# Antibody Fv design against an Aeromonas lytic transglycosylase domain-containing protein

Target sequence: MKSVVALSVLLALSTSPITQGRDNSQAVQNSLVIDRCVELASVKFRIHSDLLRAILLTEGGGAGARNKNTSNGTYDYGHGQINDVNVPELESHGVTKDALRHDPCTNIGSAAWLLSKHLIRAGQWGVENPNPEKFWKAVGNYHSKTKKYNDIYQRKVWENLQIIQMARMTTQ

Starting Fv (each chain numbered sequentially; residues not labelled VH or VL are the target's): VH: EVQLVESGGGLVQPGKSLKLSCEASGFDLDDYYMHWVRQAPGRGLESVAYISDDGSTIKYADAVKGRFTVSRDNAKNLLFLQMNILKSEDTAMYYCARQYRVIAYWGQGTMVTVSS VL: DIQMTQSPSSLPASLGDRVTINCQASQDIIFMLNWYQQKPGKAPKLLIYYISWRMDGVPSRFSGSGSGRDSSFTISSLESEDIGSYYCQQGNLYSVTFGPGTKLEIK

Computed backbone of the complex, before any changes:
């Protein structure tokens, strides 16, 4: 909690082109909202908050995002880029497509839920001694079950964990 | 069963070269990052080099840059460490290790002694 | 450029004792901190990864914890087979750094 708040504040202060004026204030407020949503989802689904942050960085989404997958014509929504194929199950739990697209906490919570589903299917959620390879393949399944794209995704998530660590160096 | 077997160690004189090999079995090498880690007698563990699964990313410890070269032959399940211009400080047990986001499996090592 | 320290460097202890080894990194650990056991004359063995996750087959007397820059490794009740050296290791894509080690001895 403390390091997340400090990181958000320092990011707003350390980014030279954005540290000026109202754009800086809005960026700080948006970062605080995202951090709060990540922490709530992390607790609810028992997903490490920095793993969830690394996935969100890898996805590169944001509030209102709607990006087309040219391979099959489906769309990915919001911060976690949640695909249309997951919408029916999410709707059965009361998550509307509109909220999924536009509401940060709904989207980030759904991302954590989706990751937890992949971890559960792999037998890697909430267990005493998870297997590193099964765990990371389940993380890659957030993006793709196809080995090539799963492996690429795993590497991107792993690299974004370093970026998060480096960002905290500037606040410490 | 995952197995890693190092070979090619021995006694060499300073300034000479030696090539270590690591043979992997029980898994496909092309799915994993691989490490060389060394341990001087009575000392701690020191990362020497790592190489990504496709060989596109390679990192070396500062002490060995320009002298050591890591390479892999995924088709033959082999990892190599070419050690040139060996120094007495390079005397150590050399371990081959497999990484999947964590270094989990290690070989038993091959001893390299650099002495006149 | 992550620096790792461990304390103590040498730890004599009696059978049945609770043993704690501390590790500190020069930067926030996140969750990418691991613990290795090395018995005399043997290769290192991964016991704990990502702060607190035990590898399969590792007894429940071994545990890890940590936050910020600090991590600890605990043996809840020391057994004679636990003799050896223990290393923490911070590993990310650009840097793999081992702590200097803690030698655990009976008596």
């Amino acid at each position: 909690m403390k390091s997340v708040v400090a990181l958000s504040v320092l990011l707003a202060l350390s980014t030279s082109p954005i540290t000026q004026g109202r754009d800086n204030s809005q960026a700080v407020q948006n970062s605080l909202v995202i951090d709060r949503c990540v922490e709530l989802a992390s607790v609810k689904f028992r997903i490490h908050s920095d793993l969830l942050r690394a996935i969100l960085l890898t996805e590169g989404g944001g509030a209102g995002a709607r990006n087309k997958n040219t391979s099959n014509g489906t769309y990915d929504y919001g911060h976690g880029q949640i695909n249309d194929v997951n919408v029916p199950e999410l709707e059965s739990h009361g998550v509307t497509k509109d909220a999924l697209r536009h509401d940060p906490c709904t989207n980030i919570g759904s991302a954590a839920w989706l990751l937890s589903k992949h971890l559960i299917r792999a037998g890697q959620w909430g267990v005493e001694n998870p297997n590193p390879e099964k765990f990371w393949k389940a993380v890659g399944n957030y993006h793709s079950k196809t080995k090539k794209y799963n492996d690429i995704y795993q590497r991107k998530v792993w690299e974004n964990l370093q970026i998060i660590q480096m960002a905290r160096m500037t606040t410490q | 069963e995952v197995q890693l077997v190092e070979s090619g160690g021995g006694l060499v004189q300073p300034g000479k070269s030696l090539k270590l090999s690591c043979e992997a079995s029980g898994f496909d090498l092309d799915d994993y990052y691989m490490h060389w880690v060394r341990q001087a007698p009575g000392r701690g563990l020191e990362s020497v080099a790592y190489i990504s699964d496709d060989g596109s990313t390679i990192k070396y410890a500062d002490a060995v840059k320009g002298r050591f070269t890591v390479s892999r032959d995924n088709a033959k399940n082999l990892l190599f460490l070419q050690m040139n211009i060996l120094k007495s400080e390079d005397t150590a047990m050399y371990y081959c290790a497999r990484q999947y986001r964590v270094i989990a499996y290690w070989g038993q090592g091959t001893m390299v002694t650099v002495s006149s | 450029d992550i620096q790792m320290t461990q304390s103590p460097s040498s730890l004599p202890a009696s059978l049945g004792d609770r043993v704690t080894i501390n590790c500190q990194a020069s930067q926030d650990i996140i969750f990418m901190l691991n613990w290795y056991q090395q018995k005399p004359g043997k290769a290192p063995k991964l016991l704990i990864y990502y702060i607190s996750w035990r590898m399969d087959g590792v007894p429940s007397r071994f545990s890890g914890s940590g936050s910020g820059r600090d991590s600890s490794f605990t043996i809840s009740s020391l057994e004679s087979e636990d003799i050896g050296s223990y290393y923490c290791q911070q590993g990310n894509l650009y840097s793999v750094t081992f702590g200097p080690g803690t030698k655990l001895e009976i008596k």

All structures and binding outcomes here were predicted computationally, not measured.

## Trial 1: VL Met32Phe + Leu93Arg

This pair was predicted to destabilize the complex severely relative to the starting design, the first incumbent. VL Met32 had packed against target Trp158 and Leu161, and VL Leu93 against Trp158 and Glu159. No reliable pose emerged, so either the rigid ring or the new charge could have been responsible.

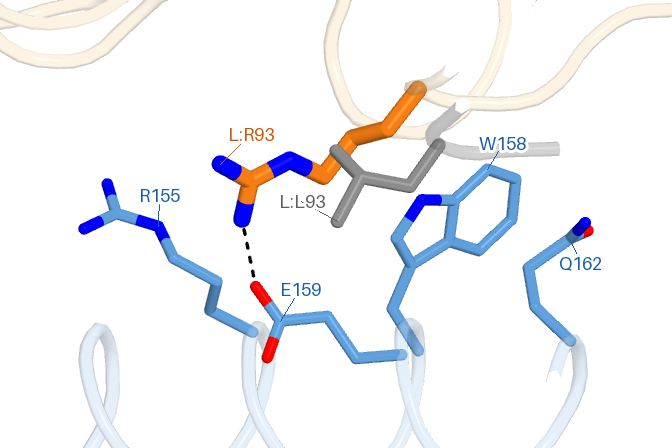
VL Leu93Arg near target Trp158, Glu159 and Gln162, with the old side chain gray, the new one orange and target residues blue. In every panel, a dashed line is a polar contact in that particular model; only those that persist from model to model count as bonds in the text.

## Trial 2: VH Tyr32Asn + VL Phe31Leu

The variant came out far behind in the prediction. VH Tyr32 had hydrogen-bonded to target Glu133, while VL Phe31 had rested against His48, Leu51 and Leu161. The smaller side chains may have fallen short of these partners, but the pose was too uncertain to tell.

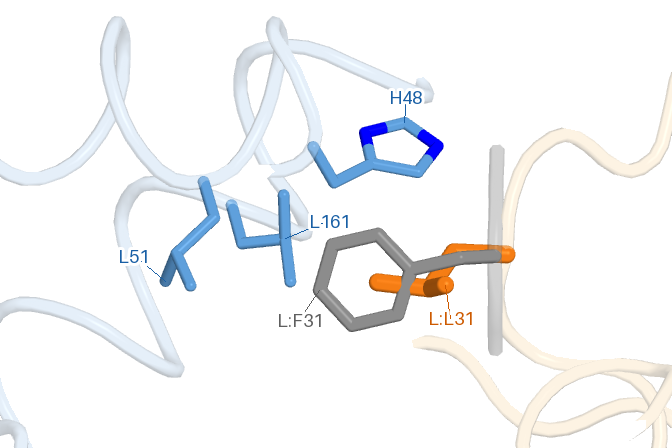
VL Phe31Leu beside target His48, Leu51 and Leu161.

## Trial 3: VL Ile30Gly + Phe31Ile

Predicted binding was much worse. VL Ile30 had lain against target Asp50, Leu161, Ile164 and Gln165, whereas glycine only grazed Gln165. VL Ile31 kept His48 but reached neither leucine. Together, the replacements probably left a largely hydrophobic patch uncovered.

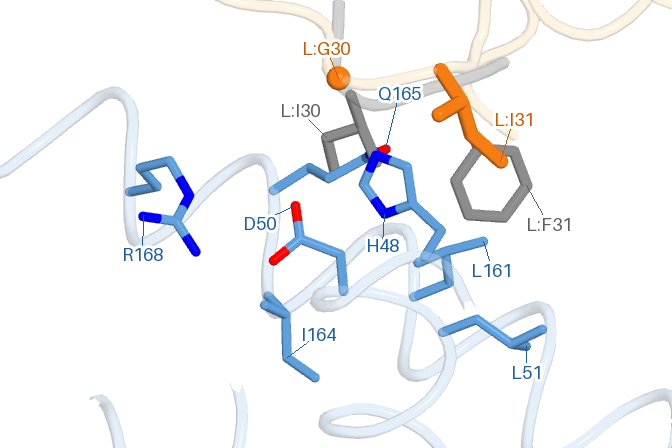
VL Ile30Gly + Phe31Ile near target His48, Leu51, Leu161 and Ile164.

## Trial 4: VL Asp28Asn + Tyr94Thr

These replacements underperformed in silico. Neutral VL Asn28 lost the aspartate's salt bridge to target Arg168 and its backbone hydrogen bond with Gln165. VL Thr94 hydrogen-bonded to Gln162, where the tyrosine had packed, which apparently did not compensate.

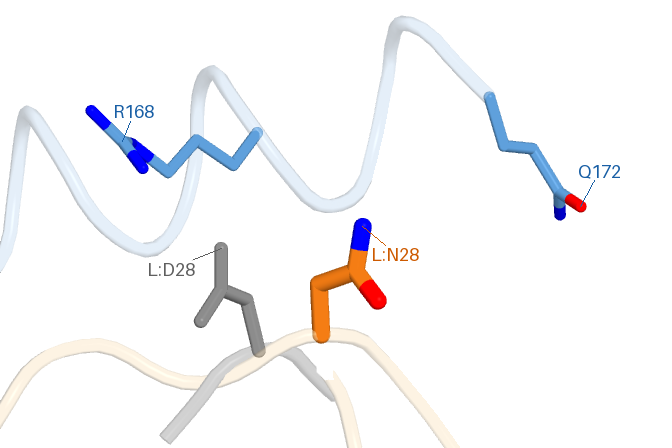
VL Asp28Asn near target Arg168 and Gln172.

## Trial 5: VH Tyr100Phe + Val102Ala

The pair scored far below the incumbent in the prediction and gave no dependable pose. VH Tyr100 had packed among target Glu133, Trp136, Lys137 and Gln154, hydrogen-bonding to the last, and VH Val102 had covered Pro132. Losing the hydroxyl, the valine's bulk or both may have loosened CDR-H3's hold.

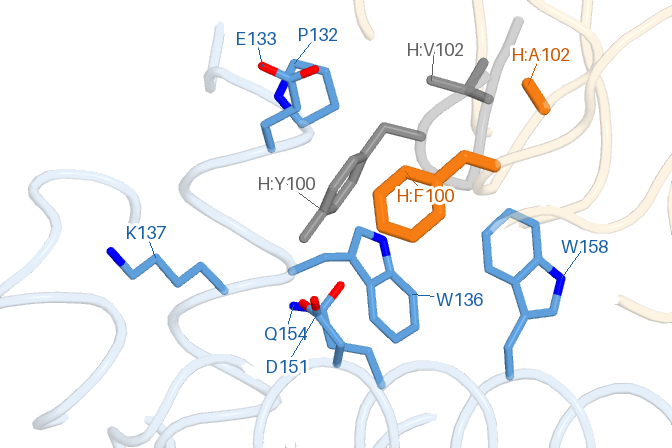
VH Tyr100Phe + Val102Ala near target Pro132, Glu133, Trp136 and Gln154.

## Trial 6: VH Gln99Glu + VL Leu93Arg

This combination was predicted to bind better and became the incumbent. VH Glu99 gave up the glutamine's packing on target Trp158. VL Arg93 shifted from the leucine's partners to Gln162, with packing and a backbone hydrogen bond, while VL Asn92 lost its hydrogen bond there. VH Arg101 gained one to Gln154.

Neither replacement could be credited alone, but the tolerated arginine made VL Met32Phe the likelier problem in trial 1.

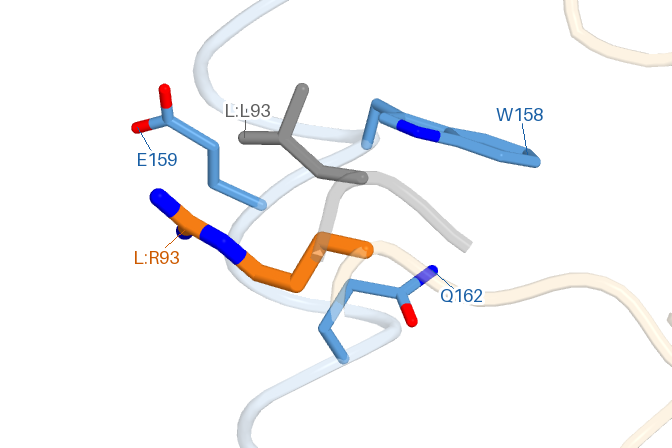
VL Leu93Arg beside target Trp158, Glu159 and Gln162.

## Trial 7: VH Arg101His + VL Tyr94Arg

The design came out ahead in the prediction, and both replacements were carried forward. VH His101 preserved the packing on target Trp136, Gln154 and Trp158 and the hydrogen bond to Gln154, without placing a positive charge beside Arg155. VL Arg94 reached Met166, whereas the tyrosine had no longer made steady contact. Reduced repulsion and added packing could both have helped.

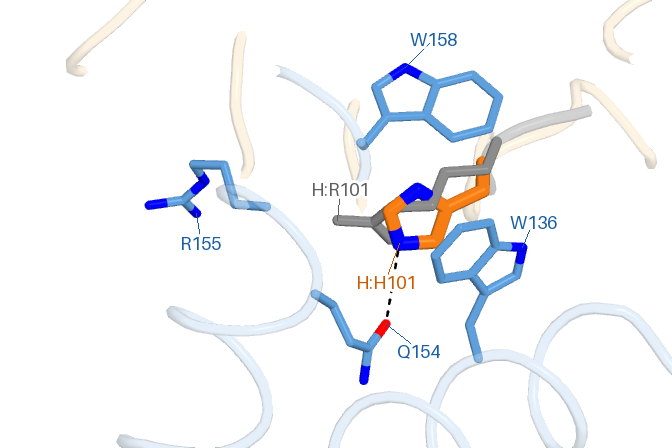
VH Arg101His among target Trp136, Gln154, Arg155 and Trp158.

## Trial 8: VL Ile30Gly + Asn92Thr

The replacements were predicted to destabilize the complex. VL Gly30 only brushed the target where isoleucine had packed on Asp50, Ile164 and Gln165, and neighbouring VL Phe31 lost Leu51. VL Thr92 traded the asparagine's contacts with Gln162 and Gln165 for Trp158. As in trial 3, the missing isoleucine was a plausible cause.

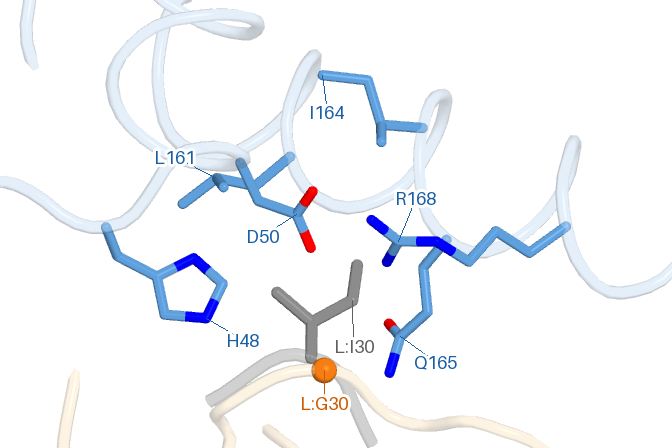
VL Ile30Gly near target Asp50, Ile164 and Gln165.

## Trial 9: VL Asp28Ser + Tyr49Val

This variant was predicted to bind worse. VL Ser28 retained the backbone hydrogen bond with target Gln165 and packing on Arg168, but not the salt bridge. In the framework, VL Val49 still touched Pro132 but lacked the tyrosine's hydrogen bond to the Pro130 backbone. Either polar loss could have mattered.

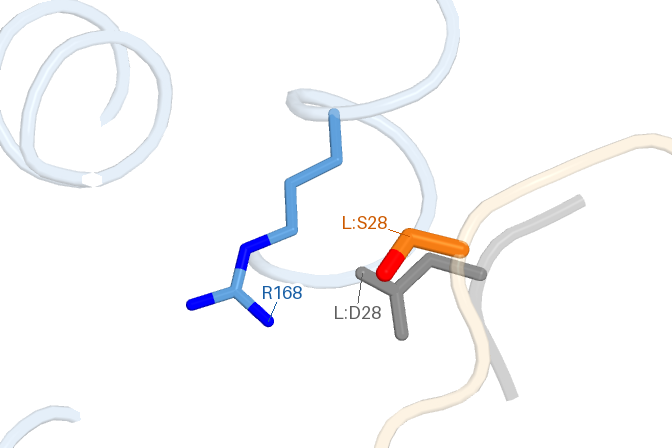
VL Asp28Ser beside target Arg168.

## Trial 10: VH Tyr33Trp + VL Phe31Ile + Asn92Thr

The design underperformed heavily in silico, with no trustworthy pose. VH Tyr33 had only skimmed target Arg155, and VL Asn92 had engaged Gln162 and Gln165. Removal of the VL Phe31 ring from His48, Leu51 and Leu161 was a suspect shared with trials 2 and 3.

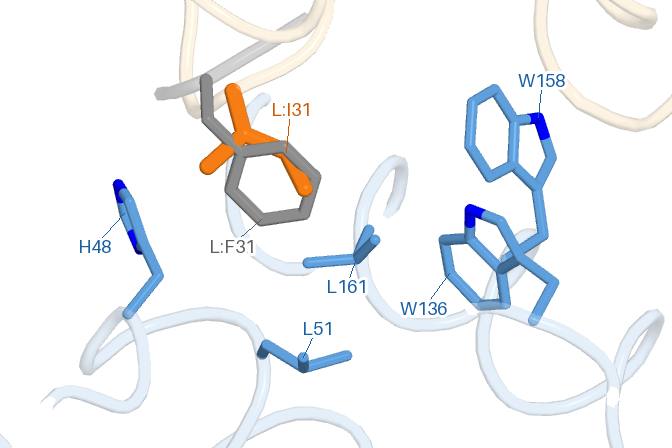
VL Phe31Ile near target His48, Leu51 and Leu161.

## Trial 11: VH Tyr100Asn + VL Arg93Lys

Predicted binding fell far below the incumbent's, and the pose was unresolved. Asparagine was probably too short to fill the space that VH Tyr100 occupied between target Glu133, Trp136, Lys137 and Gln154. Lysine kept the charge of VL Arg93 but lacked its flat guanidinium group, which can suit a tryptophan neighbour such as Trp158.

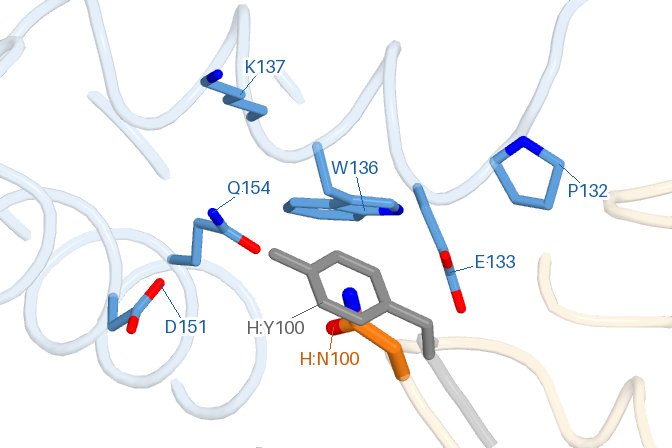
VH Tyr100Asn near target Glu133, Trp136, Lys137 and Gln154.

## Trial 12: VL Ile29Asn + Tyr49Pro

This pair was predicted to destabilize the complex greatly. VL Asn29 lost the isoleucine's faint contact with target Gln165, and VL Pro49 kept Pro132 but lost Pro130. Elsewhere, VH Tyr32 left Glu133, and VH Tyr100 left Trp136 while gaining a hydrogen bond to Asp151. A framework proline or a polar residue in an often buried CDR-L1 position may have disturbed the binding surface.

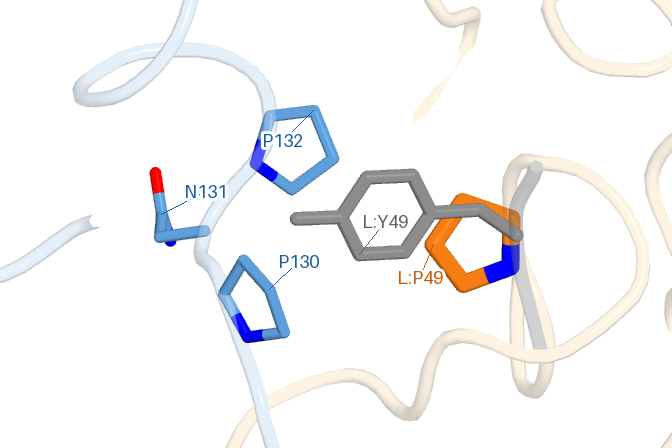
VL Tyr49Pro beside target Pro130, Asn131 and Pro132.

## Trial 13: VH Tyr33Phe + VL Asn92Gly

The variant came out level in the prediction, so the incumbent stayed. VH Phe33 skimmed target Arg155 just as tyrosine had. VL Gly92 gave up packing on Gln162 and a hydrogen bond to Gln165, suggesting that the asparagine was dispensable.

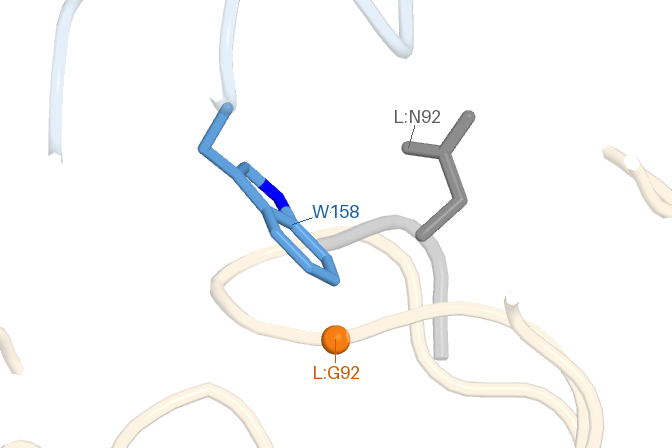
VL Asn92Gly near target Trp158, with the old binder superimposed on the new pose.

## Trial 14: VL Met32Leu + Gly91Tyr

Predicted binding was essentially unchanged, and neither replacement was kept. VL Leu32 held target Trp158 but lost Gln165. VL Tyr91 packed on Trp158, which glycine had hardly reached, and made a backbone hydrogen bond with Gln165. These gains may have been offset as VL Asp28 lost its salt bridge and VL Ile30 lost Ile164.

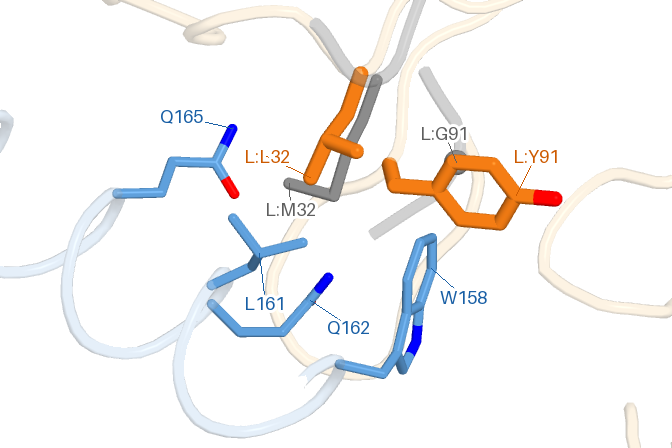
VL Met32Leu + Gly91Tyr near target Trp158, Leu161 and Gln165.

## Trial 15: VL Ile29Val + Met55Phe + Asn92Thr

This design outperformed the incumbent in silico and replaced it. VL Val29 remained marginal at target Gln165. VL Phe55 took over the methionine's contact with Pro132, and aromatic rings often pack well on proline. VL Thr92 again exchanged Gln162 and Gln165 for Trp158, while VL Arg94 picked up Gln162 and VL Arg69 hydrogen-bonded to Gln172.

No single replacement was isolated, but the threonine's presence here pointed to its companions as the problem in trials 8 and 10.

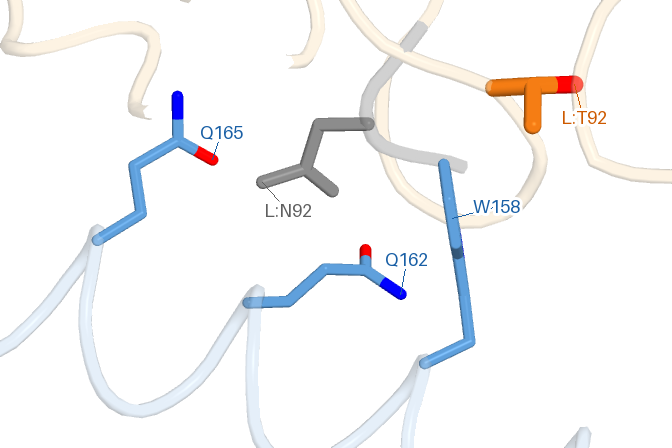
VL Asn92Thr among target Trp158, Gln162 and Gln165.

## Trial 16: VH Asp53Trp + VL Phe31Ser + Met32Ser

The variant was predicted to bind far worse. VH Trp53 swapped a salt bridge with target Arg155 for packing on Asp151. VL Ser31 had no stable contact, and VL Ser32 only grazed Trp158 and Gln162. The pose shifted, plausibly because a charge pair and hydrophobic packing disappeared together.

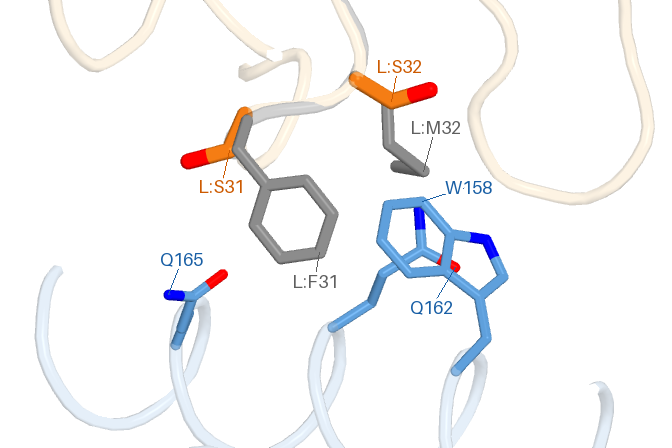
VL Phe31Ser + Met32Ser near target Trp158, Gln162 and Gln165, with the old binder superimposed on the new pose.

## Trial 17: VL Gln27Asn + Phe31Tyr

These replacements came out far behind in the prediction. The shorter VL Asn27 scarcely reached target Met169, against which glutamine had packed. VL Tyr31 lost His48, Leu51, Trp136 and Leu161, only brushing Gln165. Its hydroxyl may have fitted poorly in the phenylalanine's mostly nonpolar site.

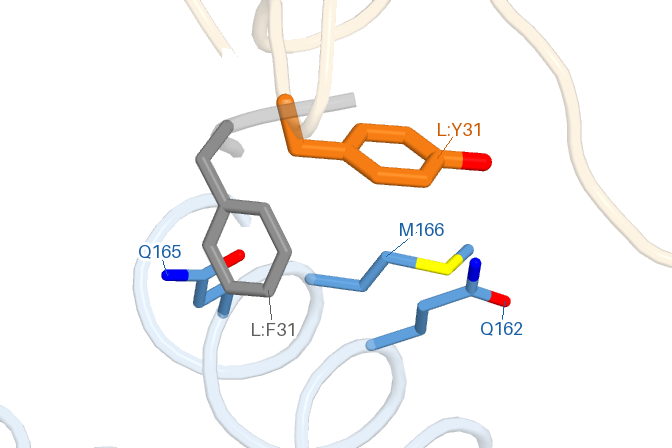
VL Phe31Tyr near target Gln162, Gln165 and Met166, with the old binder superimposed on the new pose.

## Final design

The best design came from trial 15 and carried VH Gln99Glu + Arg101His and VL Ile29Val + Met55Phe + Asn92Thr + Leu93Arg + Tyr94Arg. It was predicted to bind far better than the start, with a confidently modelled interface.

Final sequence: VH: EVQLVESGGGLVQPGKSLKLSCEASGFDLDDYYMHWVRQAPGRGLESVAYISDDGSTIKYADAVKGRFTVSRDNAKNLLFLQMNILKSEDTAMYYCAREYHVIAYWGQGTMVTVSS VL: DIQMTQSPSSLPASLGDRVTINCQASQDVIFMLNWYQQKPGKAPKLLIYYISWRFDGVPSRFSGSGSGRDSSFTISSLESEDIGSYYCQQGTRRSVTFGPGTKLEIK

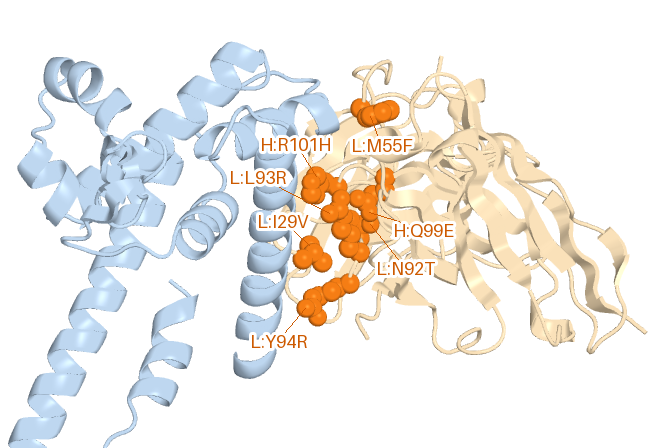
The final complex, with the target pale blue, the binder pale orange and side chains differing from the start as orange spheres.

## What the target wants from a binder

Replacements were always combined, so individual preferences are inferences. The predictions favored hydrophobic bulk in CDR-L1: VL Ile30 against target Ile164, VL Phe31 against His48, Leu51 and Leu161, and VL Met32 against Trp158. Every variant lacking VL Phe31 fell far behind, even with tyrosine in its place.

They also favored tyrosines that both pack and hydrogen-bond: VH Tyr100 at Gln154, VH Tyr32 at Glu133 and VL Tyr49 along Pro130 and Pro132. Acidic side chains suited the target's arginines, with VL Asp28 facing Arg168 and VH Asp53 facing Arg155. Histidine at VH 101, arginines at VL 93 and 94, and phenylalanine at VL 55 accompanied predicted gains, while VL 92 tolerated smaller residues.

The predictions argued against shrinking the hydrophobic anchors, removing those tyrosine hydroxyls or neutralizing the aspartates, and more tentatively against a positive charge at VH 101 beside target Arg155.